The starting design is a 78-residue minibinder that rests its first helix and last strand against its target, dTDP-4-dehydrorhamnose 3,5-epimerase from a Marinimicrobia bacterium.

Starting design: MKVEKLEDGYKVTLDDGREVILKRKGDQYIANPDPSLNINLQDAFDAAMEVLKRGLISEPVAFRDASNDEIVAEIDSL

Target: MRRDEDGYNGFGEAYFSTVDQGEIKAWKKHRTMYCNLVVIEGEVKFNLFDDRQTSQTQSQNMSLLLSRNNYARLTIPPHIWFGFKGLGQNNVILNMASLIYDPEEVINLHLNNSIIPNIDW

Modelled complex:
């Protein structure tokens, strides 16, 4: 990721995350942090959900499969719920966050919650 | 899906005949859901991914809330 590319909103930290086959890590929403994500190994299904009350996409979801064979950078802005499921045997995600880790930045919901309807994982 | 080049973007015709417009704005393309045309966020995303997969653009695609400039997501092919 370059400083002059779209999706760049400052640099706080970058790190690699793993997700086991069949493991789901959801739901997260950031207050101000932008996430730029690339799947560098395996295959990962991302689900995004928009619950913003003034949005024309309110209550809509979007799903995306990323891998080395479907290779792209996903930018998730603040206020968008997201989660991901590991599909490959070994799955590695490069996370490029616009802020340094702050536990007050993230809001979490359990998979079984009353805000985000059941989404096919 | 059918993909047609426009003067300032692309028109993607979904298999059911609905149309999604990718419009160039600066260094990116914009894909907007449109409730009046029954185009939801997934439809806009699927259309944009088809254009990217065909190699027709190298610029990122931003998926915007049509009511304002706030994005829902961006995709940049690598």
């Amino acid at each position: 990721m370059r400083r002059d590319e779209d999706g760049y909103n400052g640099f706080g930290e970058a790190y690699f995350s793993t997700v086991d086959q069949g493991e789901i890590k959801a739901w997260k929403k950031h207050r101000t942090m932008y996430c730029n994500l690339v799947v560098i190994e395996g295959e990962v299904k991302f689900n995004l959900f928009d619950d913003r009350q003034t949005s024309q996409t309110q209550s809509q979801n979007m799903s995306l499969l990323l891998s080395r064979n479907n290779y792209a950078r996903l930018t998730i802005p603040p206020h968008i719920w997201f989660g991901f499921k590991g599909l490959g045997q070994n799955n590695v995600i490069l996370n490029m966050a616009s802020l340094i880790y702050d536990p007050e930045e993230v809001i979490n919901l359990h998979l079984n919650n009353s805000i985000i309807p059941n989404i096919d994982w | 899906m059918k993909v047609e080049k426009l003067e300032d973007g692309y028109k993607v015709t979904l298999d059911d005949g609905r149309e999604v417009i990718l419009k160039r704005k600066g260094d990116q393309y914009i894909a907007n859901p449109d409730p009046s045309l029954n185009i939801n966020l997934q439809d806009a995303f699927d259309a944009a991914m088809e254009v990217l997969k065909r190699g027709l653009i190298s610029e990122p695609v931003a998926f915007r809330d049509a009511s304002n400039d706030e994005i829902v997501a961006e995709i940049d092919s690598l």

The binder's strand pairs with the target's backbone, E74 to target T75 and D76 to target R73. From the helix, L41 and F45 cover target M62. Every structure, gain, loss and tie here is computed rather than measured. Each trial alters the incumbent, the best design so far.

Trial 1. What is the binding outcome of A66Q, at a loop alanine that grazes target Q56?

Result: A predicted reduction. The variant cannot be placed reliably, and so faint an original contact does not explain why.

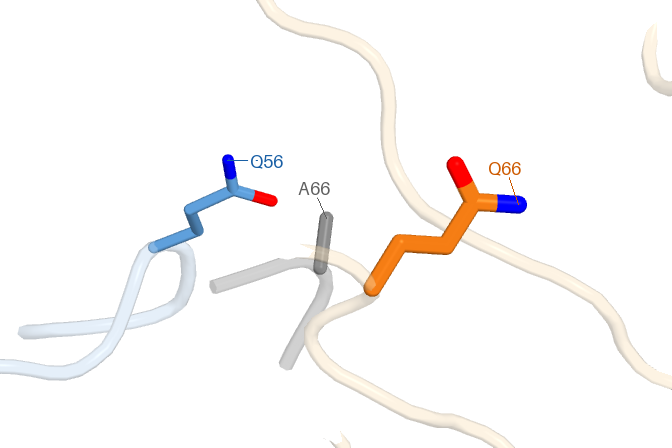
A66Q beside target Q56, with the old side chain gray, the new one orange and target residues blue. The close-ups each come from a single predicted structure, whose polar contacts are dashed; the text follows the consensus of the predictions, so the two can differ.

Trial 2. Binder Q28 hydrogen-bonds to target D6, and binder P60 rests against it. How would you describe the impact of Q28L+P60E?

Result: Strongly negative, by prediction, with no dependable binding pose. Removing a hydrogen bond while bringing an acid toward target D6 may be responsible.

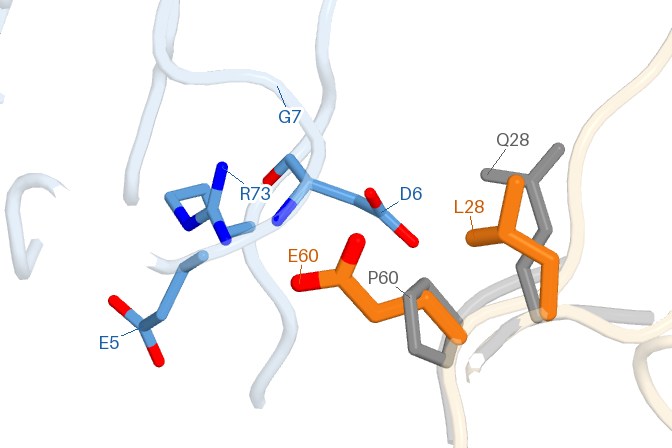
P60E and Q28L overlaid on the earlier pose, near target E5, D6 and R73.

Trial 3. I75, on the last strand, touches target L74. Is binding better after I75W, or not?

Result: Not. It is predicted to be far worse, and its placement is uncertain. Tryptophan may be too bulky to let the strands pair.

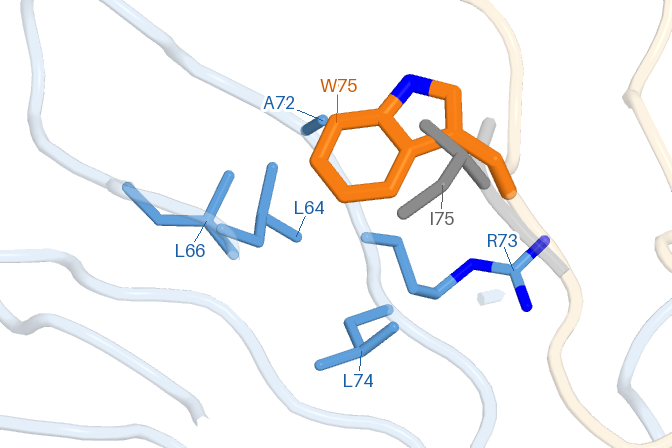
I75W overlaid on the earlier pose, near target L64, A72 and L74.

Trial 4. Binder K25 has no lasting contact, Q28 bonds to target D6, and L41 lies against target Q60 and M62. Does binding get worse or better with K25E+Q28H+L41F?

Result: Much worse, the prediction says. No clear pose emerges, so the three changes cannot be disentangled.

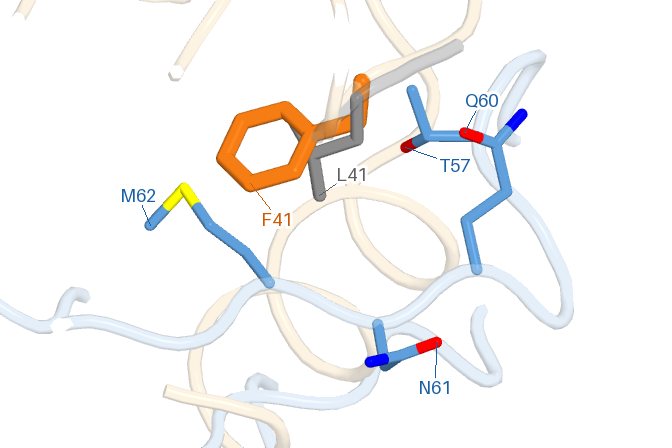
L41F overlaid on the earlier pose, near target Q60, N61 and M62.

Trial 5. Binder P60 touches target D6, while A73 skims target L48, L74 and their neighbors. Is P60Q+A73V a help, a hindrance or neither?

Result: A large predicted hindrance, leaving the pose unresolved. The loop may need proline's rigidity, or valine may crowd the last strand.

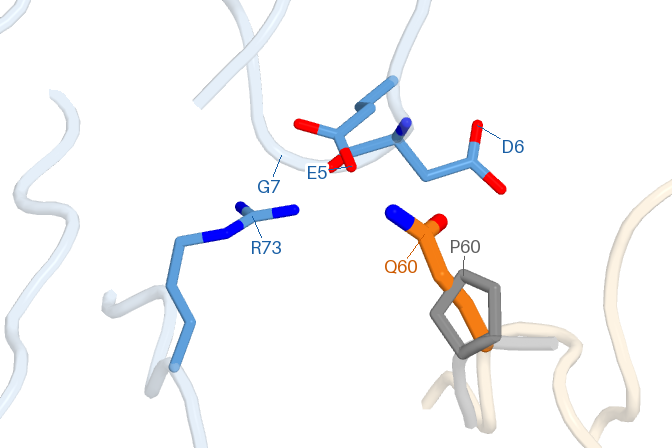
P60Q overlaid on the earlier pose, near target E5, D6 and G7.

Trial 6. On the binder's strands, P33 meets target T57, and D65 meets target S55 and the backbone of Q56. Does P33R+D65Y strengthen binding?

Result: No, predicted binding gets much weaker, with no trustworthy pose. These larger side chains may not fit beside that target loop.

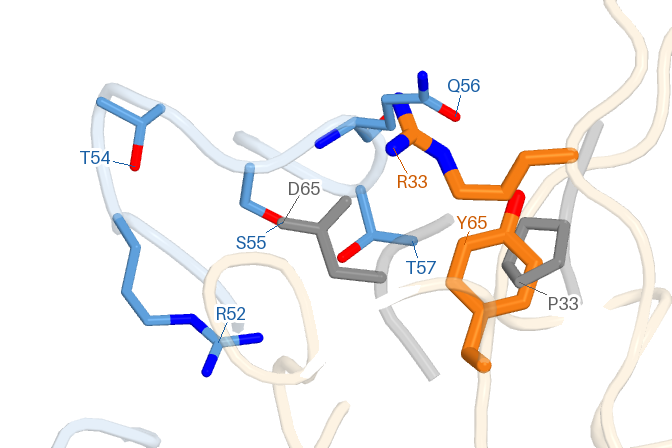
D65Y and P33R overlaid on the earlier pose, near target S55, Q56 and T57.

Trial 7. Binder L41 covers target M62, V72 brushes target I80, and D76 forms a salt bridge with target R73. What is the outcome of L41I+V72A+D76I?

Result: A large computed reduction, and an uncertain pose. Isoleucine cannot make the salt bridge, though the other changes may also contribute.

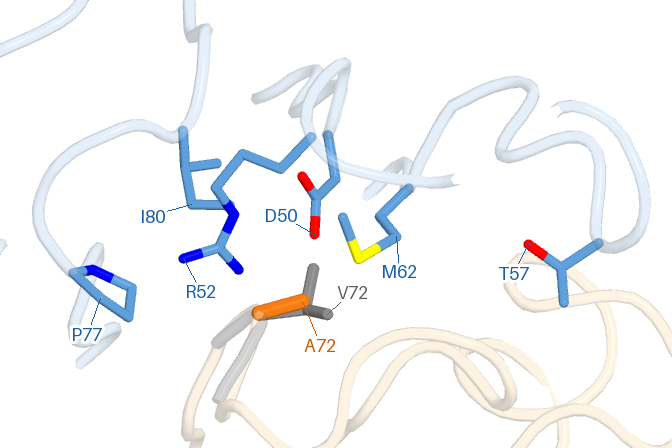
V72A near target D50, P77 and I80.

Trial 8. F45, on the helix, lies across target M62 and L64. How would you describe the impact of F45I?

Result: Negligible, by prediction, so the starting design remains the incumbent. I45 keeps target M62 but loses L64, and contacts with target Q56 lapse elsewhere. A smaller hydrophobic group apparently suffices.

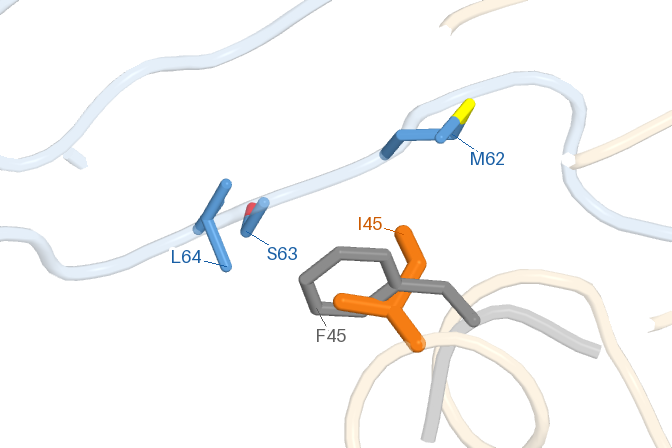
F45I beside target M62, S63 and L64.

Trial 9. At that same phenylalanine over target M62 and L64, is binding better after F45Y, or not?

Result: Far better in the prediction, and Y45 joins the incumbent. Tyrosine touches the same residues, so contacts do not explain the gain. Its hydroxyl may suit a partly exposed edge of this hydrophobic patch.

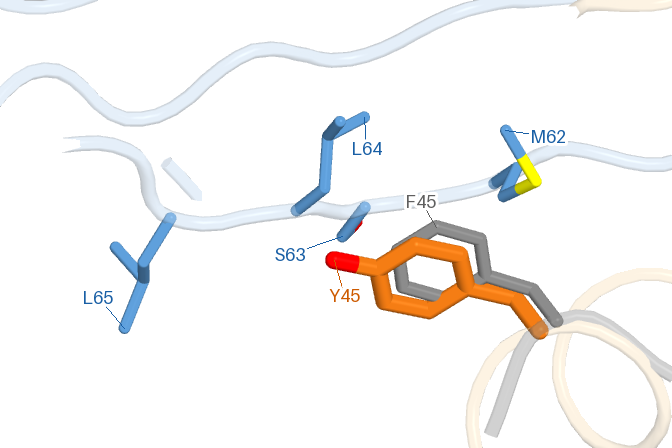
F45Y beside target M62, S63, L64 and L65.

Trial 10. Binder Q42 bonds to the backbone of target S63, S67 touches target Q56, and S77 grazes target Y71 and A72. Does binding get worse or better with Q42Y+S67V+S77I?

Result: Much worse, as modelled. V67 and I77 keep similar contacts, but Y42 loses the backbone bond, a plausible cause. Binder D65 also loses a bond to target S55.

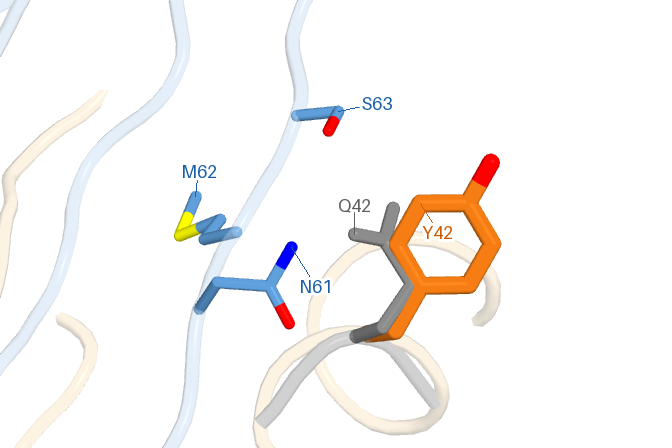
Q42Y beside target N61, M62 and S63.

Trial 11. Binder P33 rests on target T57, and M49, on the helix, only just reaches target N70. What is your verdict on P33F+M49Q: help, hindrance or neither?

Result: A predicted help, and both changes are kept. F33 leans on target Q60 and Q49 hydrogen-bonds to target N70. Either could outweigh the bonds lost elsewhere, to target D6 and S55.

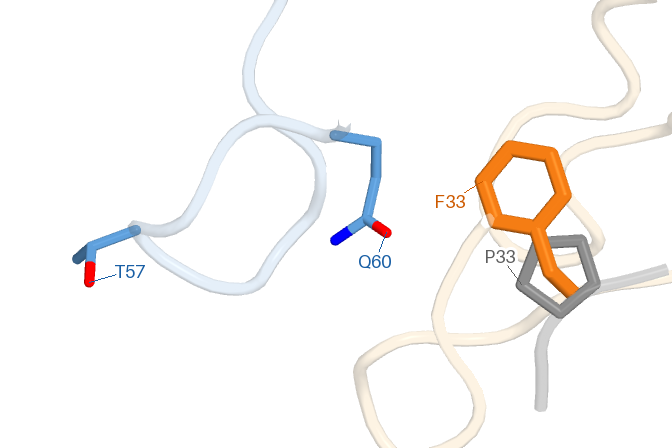
P33F beside target T57 and Q60.

Trial 12. On the last strand, E70 forms a salt bridge with target R52, and V72 touches target I80. Does E70K+V72I strengthen binding?

Result: No, predicted binding weakens. I72 adds contact with target D50, but K70 puts a positive charge beside target R52, and that repulsion probably dominates.

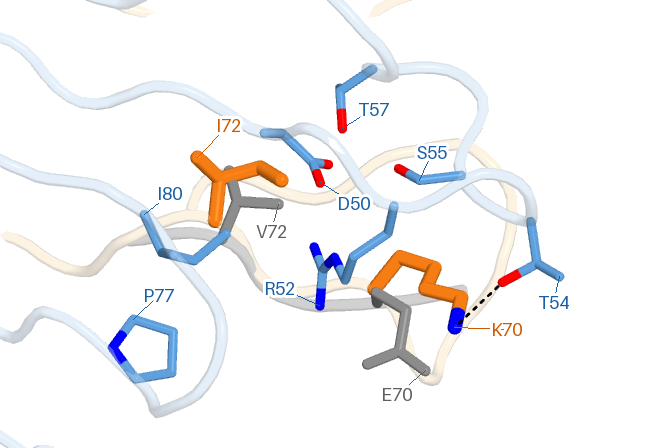
V72I and E70K near target D50, R52 and I80.

Trial 13. Binder F33 and L41 both contact target Q60, and S77 skims target Y71 and A72. What is the outcome of F33A+L41Y+S77N?

Result: A computed reduction. A33 loses its contact, Y41 trades a backbone bond to target Q60 for a hydrogen bond to target D50, and N77 stays peripheral. A looser hold on target Q60 may be the cost.

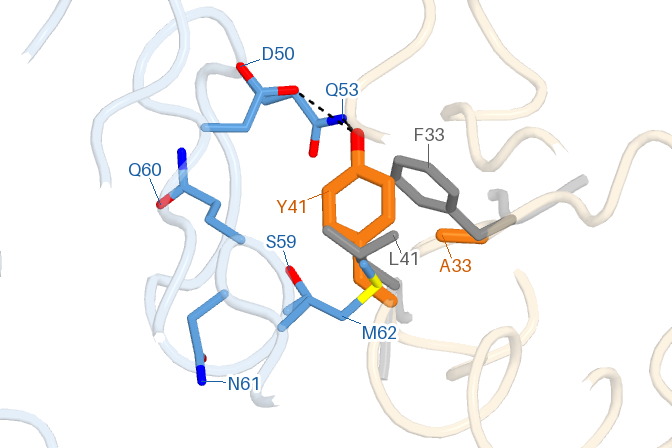
L41Y and F33A near target D50, Q60 and M62.

Trial 14. Q42 reaches from the helix to the backbone of target S63. How would you describe the impact of Q42T?

Result: Strongly negative, by prediction. T42 bonds to the backbone of target N61 instead. Threonine is probably too short for the original bond, which tyrosine also failed to make.

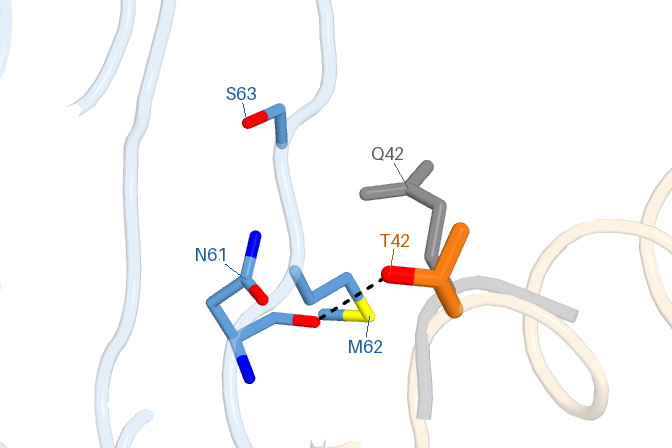
Q42T beside target N61, M62 and S63.

Trial 15. P35, in a binder loop, sits against target Q60. Is binding better after P35E, or not?

Result: Not better; predicted binding is about the same, and the incumbent stays. E35 touches target Q56 instead, and binder L41 eases away from target Q60. The loop seems to tolerate the exchange.

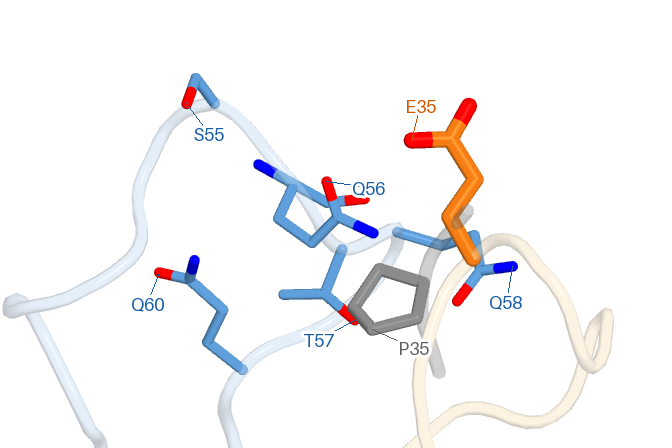
P35E near target Q56, T57 and Q60.

Trial 16. Binder F63 and A73 lightly touch target M62. E74 pairs with target T75, bonds to target G7 and R73, and lies near the like-charged target D6. Does binding get worse or better with F63P+A73D+E74D?

Result: Far worse, as computed, with no reliable pose. Proline may disrupt its strand, and D73 may push a charge into hydrophobic surroundings.

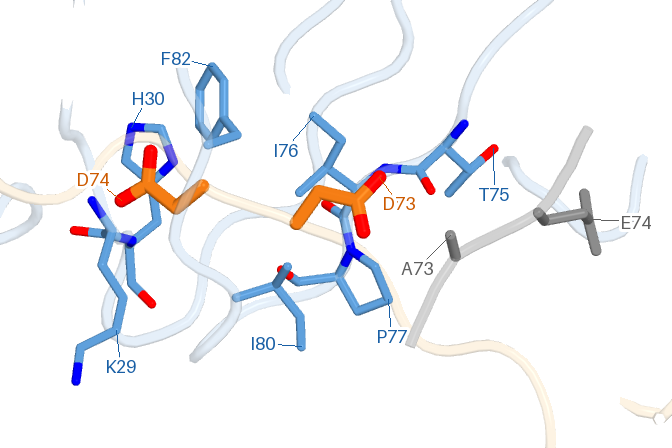
E74D and A73D overlaid on the earlier pose, near target T75, P77 and I80.

Trial 17. Binder F63 grazes target M62, E74 sits by target D6, R73 and T75, and S77 brushes target Y71 and A72. Is F63L+E74S+S77V a help, a hindrance or neither?

Result: A predicted help, and all three changes are kept. L63 settles against target M62, while V77 stays peripheral. S74 retains the backbone pairing, shedding the bonds to target G7 and R73 along with the repulsion from D6. Closer packing or charge relief could explain the gain.

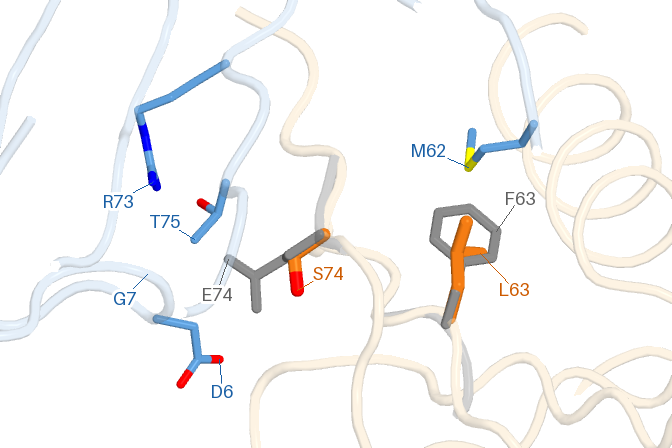
E74S and F63L near target D6, M62, R73 and T75.

The best design carries P33F+F45Y+M49Q+F63L+E74S+S77V and is predicted to bind far better than the start, with a confidently modelled interface.

Final design: MKVEKLEDGYKVTLDDGREVILKRKGDQYIANFDPSLNINLQDAYDAAQEVLKRGLISEPVALRDASNDEIVASIDVL

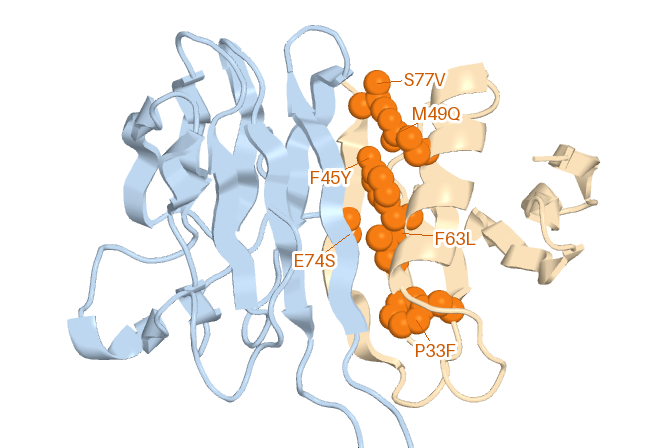
The final complex, with the target pale blue, the binder pale orange and side chains that differ from the start as orange spheres.

The predictions favor a binder strand that pairs with target T75, R73 and Y71 through binder positions 74, 76 and 78, with acids at 70 and 76 facing target R52 and R73. Around target M62 and L64 they favor hydrophobic cover from binder L41, L63 and especially Y45, with glutamine at 42 reaching the backbone of target S63. Y45 and Q42 have the clearest support, since single changes isolate them. Binder F33, Q49, L63, S74 and V77 are favored only as parts of combinations.

The predictions disfavor tryptophan at binder position 75, threonine at 42 and glutamine at 66. Combined changes also suggest, less firmly, avoiding a positive charge beside target R52, acids near target D6, larger residues at binder position 73, and replacement of binder P60.